Designing a minibinder against phosphoribosylaminoimidazole synthetase

The target is Polycladospora coralii phosphoribosylaminoimidazole synthetase, or possibly one domain of it: MKVKCIKNKRYMFPRELVMQGNTLTTIFKGLCIDGVYNVYGMCLSGGEIKYLLHDKYAYAMWYYADLFEVIDHRLPSDWYHTFLGYRENSVSNVWGYKELIMHTNHFDDLVDLKEEALEIFHLRKKQMDHMYNRED

The starting design is a helical minibinder of 91 residues: MSEKLKKALEQLRKLKKAFEKLDPKAFFPQMSLPQRGAYLKSLPGFDPKVREEVFKAAKKGNEEAIELLEELLEVLQDFPQFRQAFFGIRR

This is the structural model for those sequences.
């Protein structure tokens, strides 16, 4: 799946702040408006879809899906899915490459910038980039 | 206020001050992604237990916790990987 960035600002309600009626404006500086990004995974948390992208700083980062317009709807045929249950402030669903689903620690290790997790991500990114560059 | 929460708030203020001193243009080009991860782990306020205590208090309406989280979120907008690691959703 390929997405085009349509905005880099979002009003956010940190879950703990919503009871006070407070909002935070967040600026996603890792995104270029009109930039095209390949999607390497998806997750659902707090009722919102997020995309795993390789941003302009070369980070593996989760971004809210409402920052984008989908411009190529194809998904890799070798993606996996898992349902983790509905838990407060947690991910309920993950879609993506094998290690993102099947390796218990990979999701969190990638968020924590662990070297082994980054190596796995870059290998899978390279494979998925080849698939996304196909025209058919 | 509990002693556990008081210590957690103090550690999180130290985290905020550490990032306020960083120049994001100098910081990002000088570190590899694993080096940034190692730096993050060295910061006391980035302990998952500290984060959990402060978020719990903020959810219950603790004004000091809410204000500190808002300030930290603003400071970390120039450090997106650390922002994701602190505020991001975990499995």
């Amino acid at each position: 799946m390929k997405v085009k960035c349509i905005k880099n600002k979002r009003y956010m309600f940190p879950r703990e702040l919503v009871m006070q009626g407070n909002t935070l404006t967040t600026i996603f500086k890792g995104l270029c408006i009109d930039g095209v990004y390949n999607v390497y995974g998806m997750c659902l948390s707090g009722g919102e879809i997020k995309y795993l992208l390789h941003d302009k700083y070369a980070y593996a980062m989760w971004y809210y899906a409402d920052l984008f317009e989908v411009i190529d709807h194809r998904l890799p045929s070798d993606w996996y899915h898992t349902f983790l249950g509905y838990r407060e402030n947690s991910v309920s669903n993950v879609w993506g490459y094998k290690e993102l689903i099947m390796h218990t620690n990979h999701f969190d290790d990638l968020v924590d910038l662990k070297e082994e997790a980054l190596e796995i991500f870059h290998l899978r990114k390279k494979q998925m980039d080849h698939m996304y560059n196909r025209e058919d | 206020m509990s002693e556990k929460l008081k210590k957690a708030l103090e550690q999180l203020r130290k985290l905020k001050k550490a990032f306020e001193k960083l120049d994001p243009k100098a910081f990002f080009p000088q570190m590899s992604l694993p080096q940034r991860g190692a730096y993050l782990k060295s910061l006391p306020g980035f302990d998952p237990k500290v984060r959990e205590e402060v978020f719990k208090a903020a959810k219950k309406g603790n004004e000091e916790a809410i204000e500190l989280l808002e300030e930290l979120l603003e400071v970390l907008q120039d450090f997106p990987q650390f922002r994701q690691a602190f505020f991001g959703i975990r499995r």

The site on the target mixes hydrophobic side chains, including Tyr59, Met61, Trp62 and Phe107, with charged ones such as Lys29, Asp108 and Asp112. All structures and outcomes here come from computation rather than measurement.

1. Binder Gln84 to Met leaves the modelled interaction about as strong, so the starting design remains the running best. Both side chains reach from helix 6 to target Met61 and Trp62, but methionine cannot keep glutamine's hydrogen bond to the Trp62 backbone. A new bond from binder Arg83 to the target Ile27 backbone may compensate.

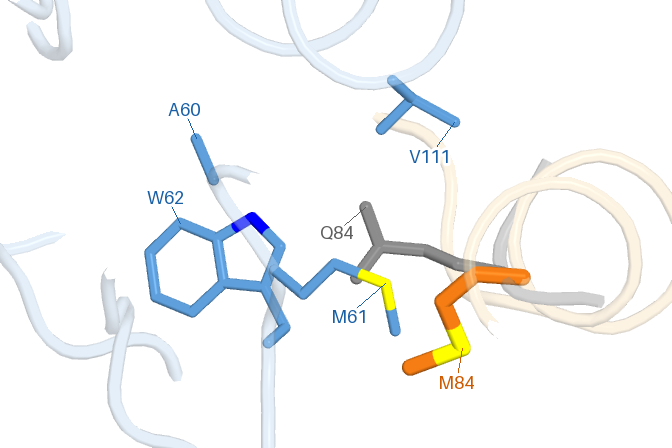
Gln84 to Met, with the old side chain gray, the new one orange, and target Ala60, Met61, Trp62 and Val111 blue. The close-ups each come from a single predicted structure, whose polar contacts are dashed; the text counts only contacts that most of the models share.

2. With Leu33 to Pro and Gln77 to Glu, the modelled interaction gets stronger, and both are kept. In helix 5, Gln77 only grazes the target, whereas Glu77 hydrogen-bonds to target Thr26 and the Ile27 backbone. In helix 3, proline gives up most of leucine's packing against target Tyr59 and Leu118. Glutamate looks the likelier contributor, though this mutant cannot separate them.

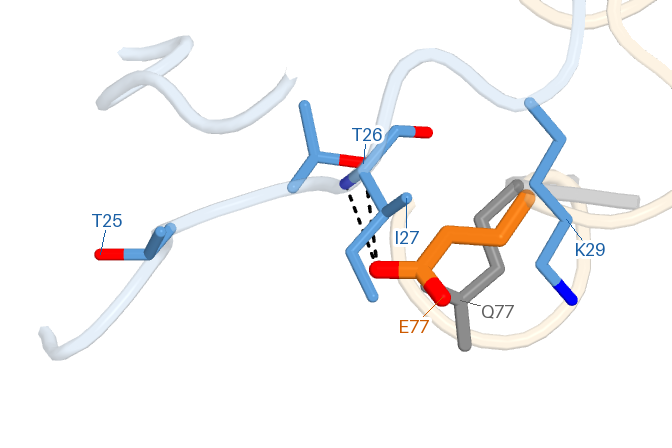
Gln77 to Glu beside target Thr25, Thr26, Ile27 and Lys29.

3. Lys41 to Arg is predicted to be advantageous and joins the running best. The helix 3 lysine sits near the like charge of target Lys114. Arginine is also positive, but hydrogen-bonds to the backbone of target Asp112, so its longer reach probably places the charge more favorably.

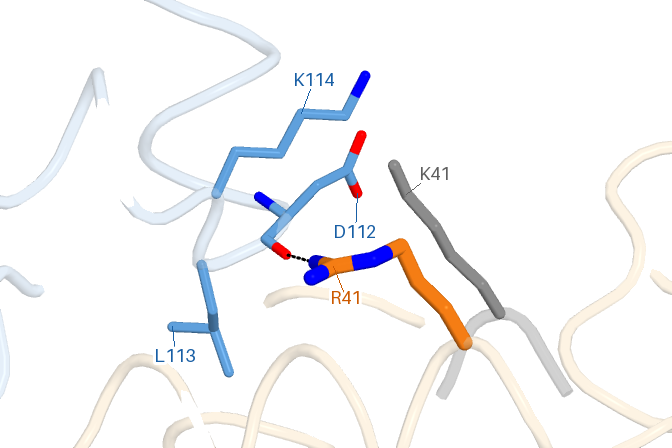
Lys41 to Arg near target Asp112, Leu113 and Lys114.

4. The Ile89 to Pro mutant is expected to be a stronger binder and becomes the running best. In the binder's terminal loop, proline keeps contact with target Lys50, Trp62 and Phe107 while exchanging Val91 for Cys43. Its ring may hold the loop in a suitable shape. Elsewhere, binder Glu63 gains a salt bridge to target Arg15, while Glu77 loses one to target Lys29.

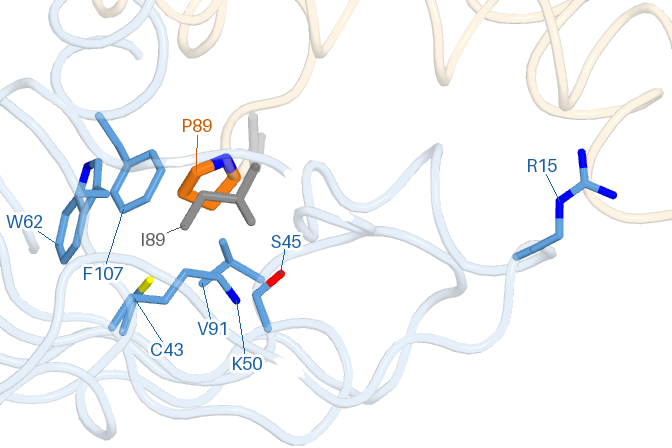
Ile89 to Pro among target Cys43, Lys50, Trp62, Val91 and Phe107.

5. Tyr39 to Phe, Lys49 to Glu, Lys59 to Ala and Glu77 to Gln are together predicted to be damaging and are dropped. Binder positions 39 and 49 make no lasting contact. Ala59, in helix 4, loses lysine's salt bridge to target Glu88, and Gln77 loses the bond to the target Ile27 backbone. Either loss could matter.

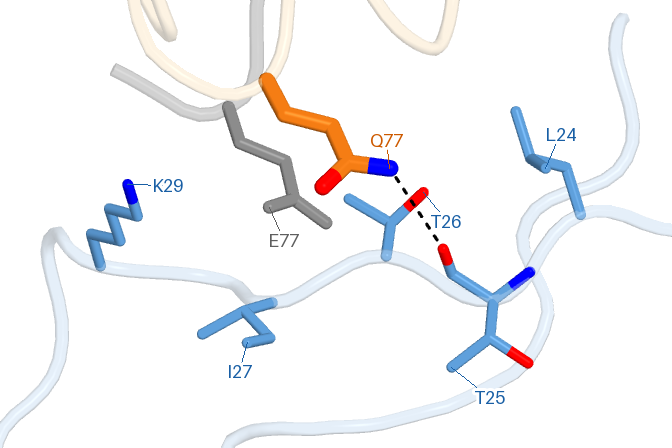
Glu77 to Gln with target Thr26, Ile27 and Lys29.

6. After Arg83 to Lys and Pro89 to Leu, the modelled interaction gets much weaker, and the running best stands. In helix 6, Arg83 bonds to the target Gly21 backbone and lies against Phe28, while lysine merely brushes target Thr26. Leu89 loses target Cys43 and presumably loosens the loop. Their shares of the damage are unknown.

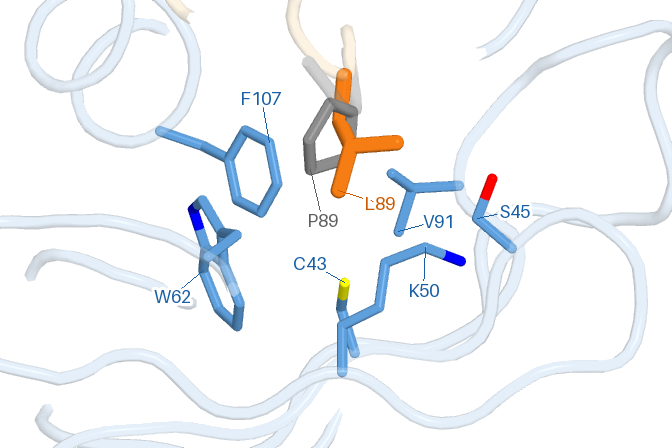
Pro89 to Leu among target Cys43, Lys50, Trp62 and Phe107.

7. Arg83 to Met with Arg90 to Tyr is expected to give a weaker binder, so neither is kept. Met83 still touches target Phe28 but cannot donate the hydrogen bond to Gly21. In the terminal loop, Tyr90 packs more widely, yet turns a salt bridge with target Asp112 into a hydrogen bond. The added packing apparently cannot replace what the arginines supply.

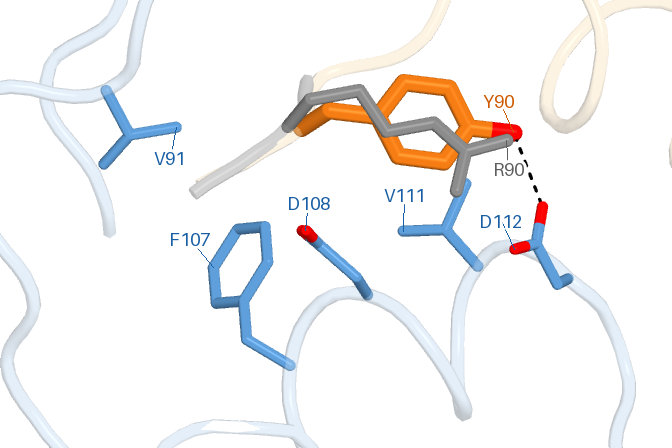
Arg90 to Tyr beside target Val91, Asp108, Val111 and Asp112.

8. Glu77 to Thr and Phe87 to Asn weaken the modelled interaction and are discarded. Threonine lies against target Ile27 and Lys29 without glutamate's backbone hydrogen bond. In helix 6, the Phe87 ring covers target Met19 and Gly21, contacts that the smaller, polar asparagine gives up.

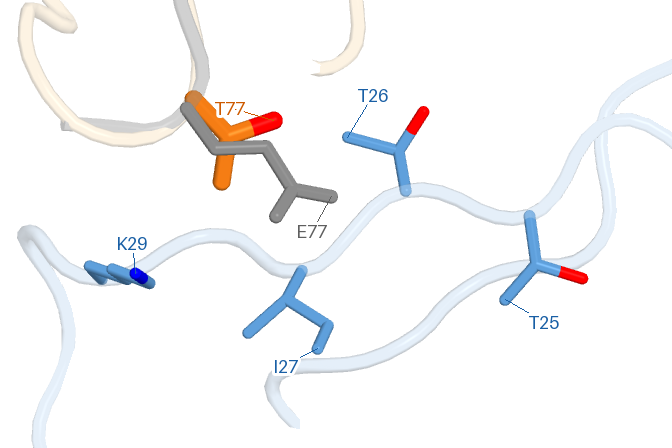
Glu77 to Thr next to target Thr26, Ile27 and Lys29.

9. Ala26 to Glu is predicted to be tolerated, without gain, and the running best is unchanged. Neither side chain at this helix 2 position makes steady contact with the target, which fits the outcome.

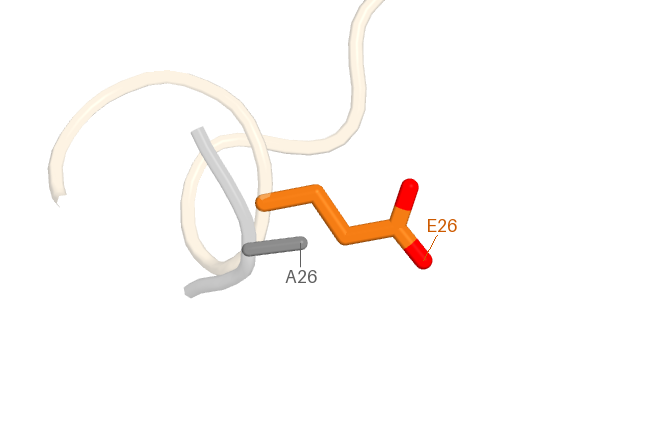
Ala26 to Glu, with no target residue near enough to draw.

10. Gln81 to Leu makes little difference to predicted binding and is not adopted here. This helix 6 residue stays against target Leu113 and shifts from target Ala58 to Tyr59. Binder Pro80 also gains contact with that tyrosine while Pro33 loses it, so the packing may simply be redistributed.

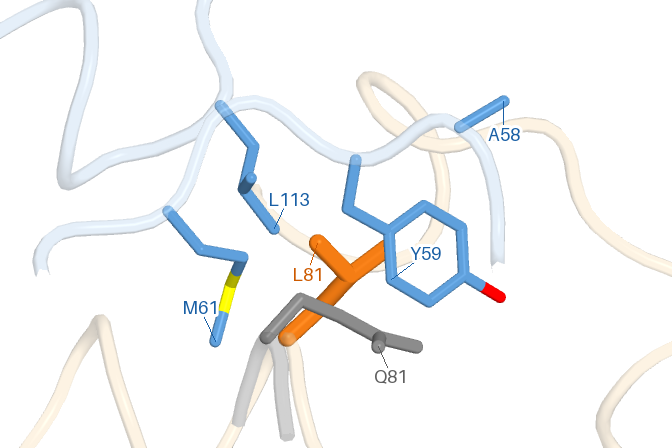
Gln81 to Leu amid target Ala58, Tyr59, Met61 and Leu113.

11. Phe28 to Arg, Arg36 to Gln and Gln81 to Leu strengthen the modelled interaction, and all are carried forward. From helix 2, Arg28 reaches target Tyr57, where phenylalanine makes no lasting contact. In helix 3, Gln36 hydrogen-bonds to target Tyr59 in place of arginine's bond to the Tyr57 backbone. Leu81 again meets target Tyr59 and Leu113. Since it is neutral alone, the gain probably needs at least one of the other replacements.

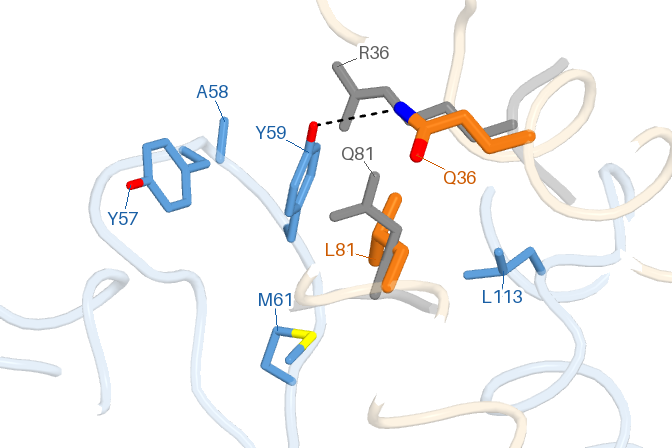
Gln81 to Leu and Arg36 to Gln around target Tyr57, Tyr59 and Leu113.

12. The mutant with Phe55 to Tyr, Glu63 to Asp, Leu81 to Ile and Ala85 to Arg is expected to be a weaker binder and is set aside. Tyr55, in helix 4, loses target Met19, and the shorter Asp63, in helix 5, no longer pairs with target Arg15. These losses may outweigh the packing retained by Ile81 and a new salt bridge from Arg85 in helix 6 to target Asp112.

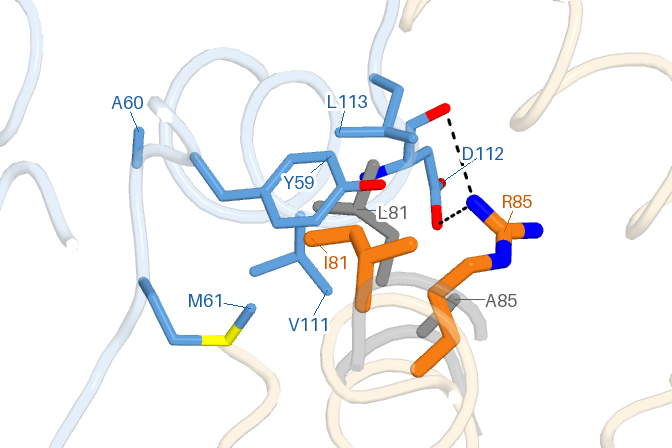
Leu81 to Ile and Ala85 to Arg near target Tyr59, Met61, Asp112 and Leu113.

13. Phe55 to Val plus Glu77 to Lys is predicted to be damaging, leaving the running best as it is. The smaller valine loses target Met19. Lys77 loses its hold on target Ile27 and Lys29, plausibly because the reversed charge is repelled by the target lysine.

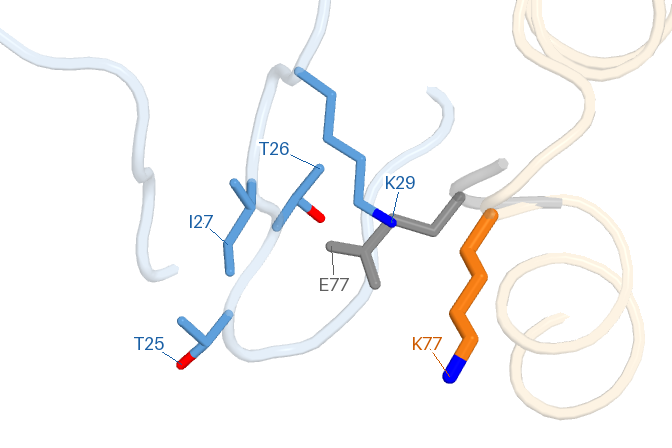
Glu77 to Lys with target Thr26, Ile27 and Lys29.

14. With Ala58 to Tyr and Lys59 to Ser, the modelled interaction is about the same, and neither is kept. In helix 4, tyrosine replaces alanine's glancing contacts with packing against target Phe13 and Leu17. Serine hydrogen-bonds to target Glu88 but gives up the salt bridge and the contact with target Met19. Gains and losses may cancel.

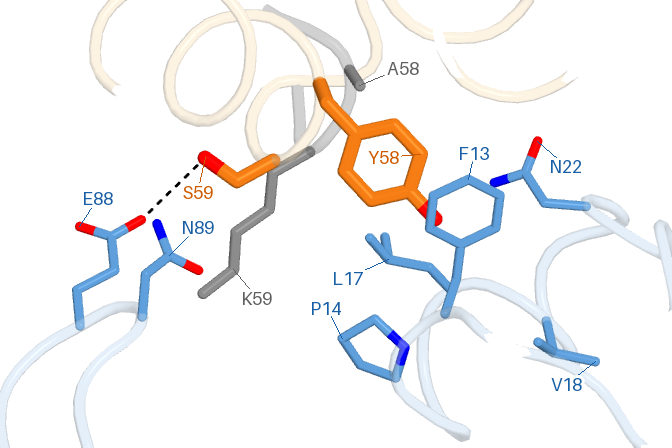
Lys59 to Ser and Ala58 to Tyr beside target Phe13, Leu17 and Glu88.

15. Glu70 to Asn and Pro80 to Arg are expected to give a weaker binder and are dropped. In helix 5, neutral Asn70 touches target Leu24 but loses the salt bridge to Arg15. In helix 6, proline rests on target Tyr57 and Tyr59, whereas arginine keeps only Tyr57. Either replacement could be responsible.

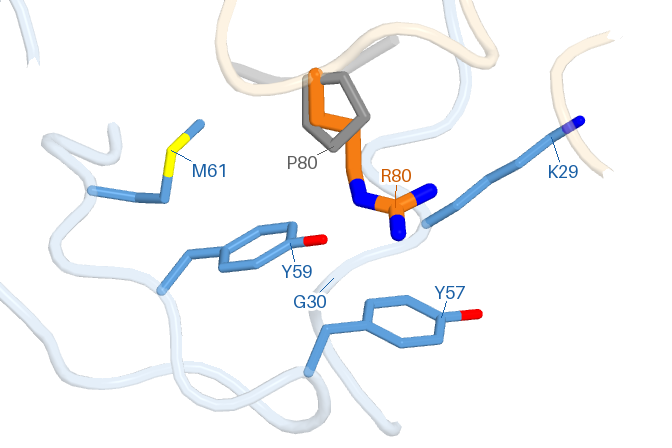
Pro80 to Arg near target Lys29, Tyr57, Tyr59 and Met61.

16. Ala18 to Lys, Phe27 to Val, Pro29 to Ala and Leu43 to Gln are together predicted to be advantageous and enter the running best. These positions lie in helix 1, helix 2 and a loop, and none steadily touches the target before or after. Binder Arg90 even loses its packing against target Val111. The contacts do not explain this gain.

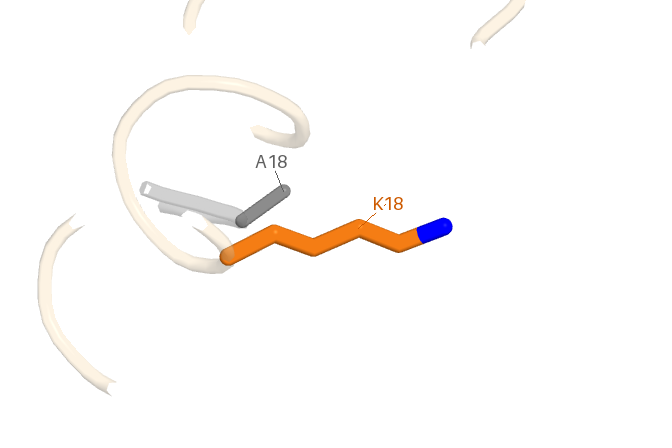
Ala18 to Lys, with no target residue close enough to show.

The overall best combines the replacements of mutants 2, 3, 4, 11 and 16, and is expected to be a far stronger binder than the starting design: MSEKLKKALEQLRKLKKKFEKLDPKAVRAQMSPPQQGAYLRSQPGFDPKVREEVFKAAKKGNEEAIELLEELLEVLEDFPLFRQAFFGPRR

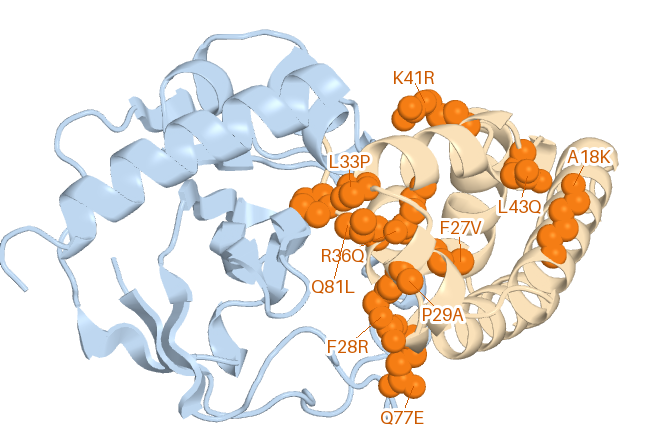
The final complex, with the target pale blue, the binder pale orange, and side chains that differ from the start as orange spheres.

What does this target want from a binder? The final interface is modelled with confidence, and the clearest evidence comes from single replacements. The predictions favor arginine at binder position 41, bonding to the target Asp112 backbone, and proline at 89, set against target Cys43, Lys50, Trp62 and Phe107.

Combined replacements give less certain guidance. The predictions favor glutamate at binder position 77, beside target Ile27 and Lys29, and glutamates at 63 and 70 facing target Arg15. They also favor arginines at 83, against target Phe28, and at 90, paired with target Asp112. Binder phenylalanines at 55 and 87 cover target Met19. Around target Tyr57 and Tyr59, the preferred arrangement has packing from binder Arg28, Pro33, Pro80 and Leu81, with a hydrogen bond from Gln36.

The predictions disfavor mutants that shorten, neutralize or reverse those glutamates, replace those phenylalanines, or, most of all, give up Arg83 and Pro89 together. They favor preserving these interactions over trading them for new contacts elsewhere.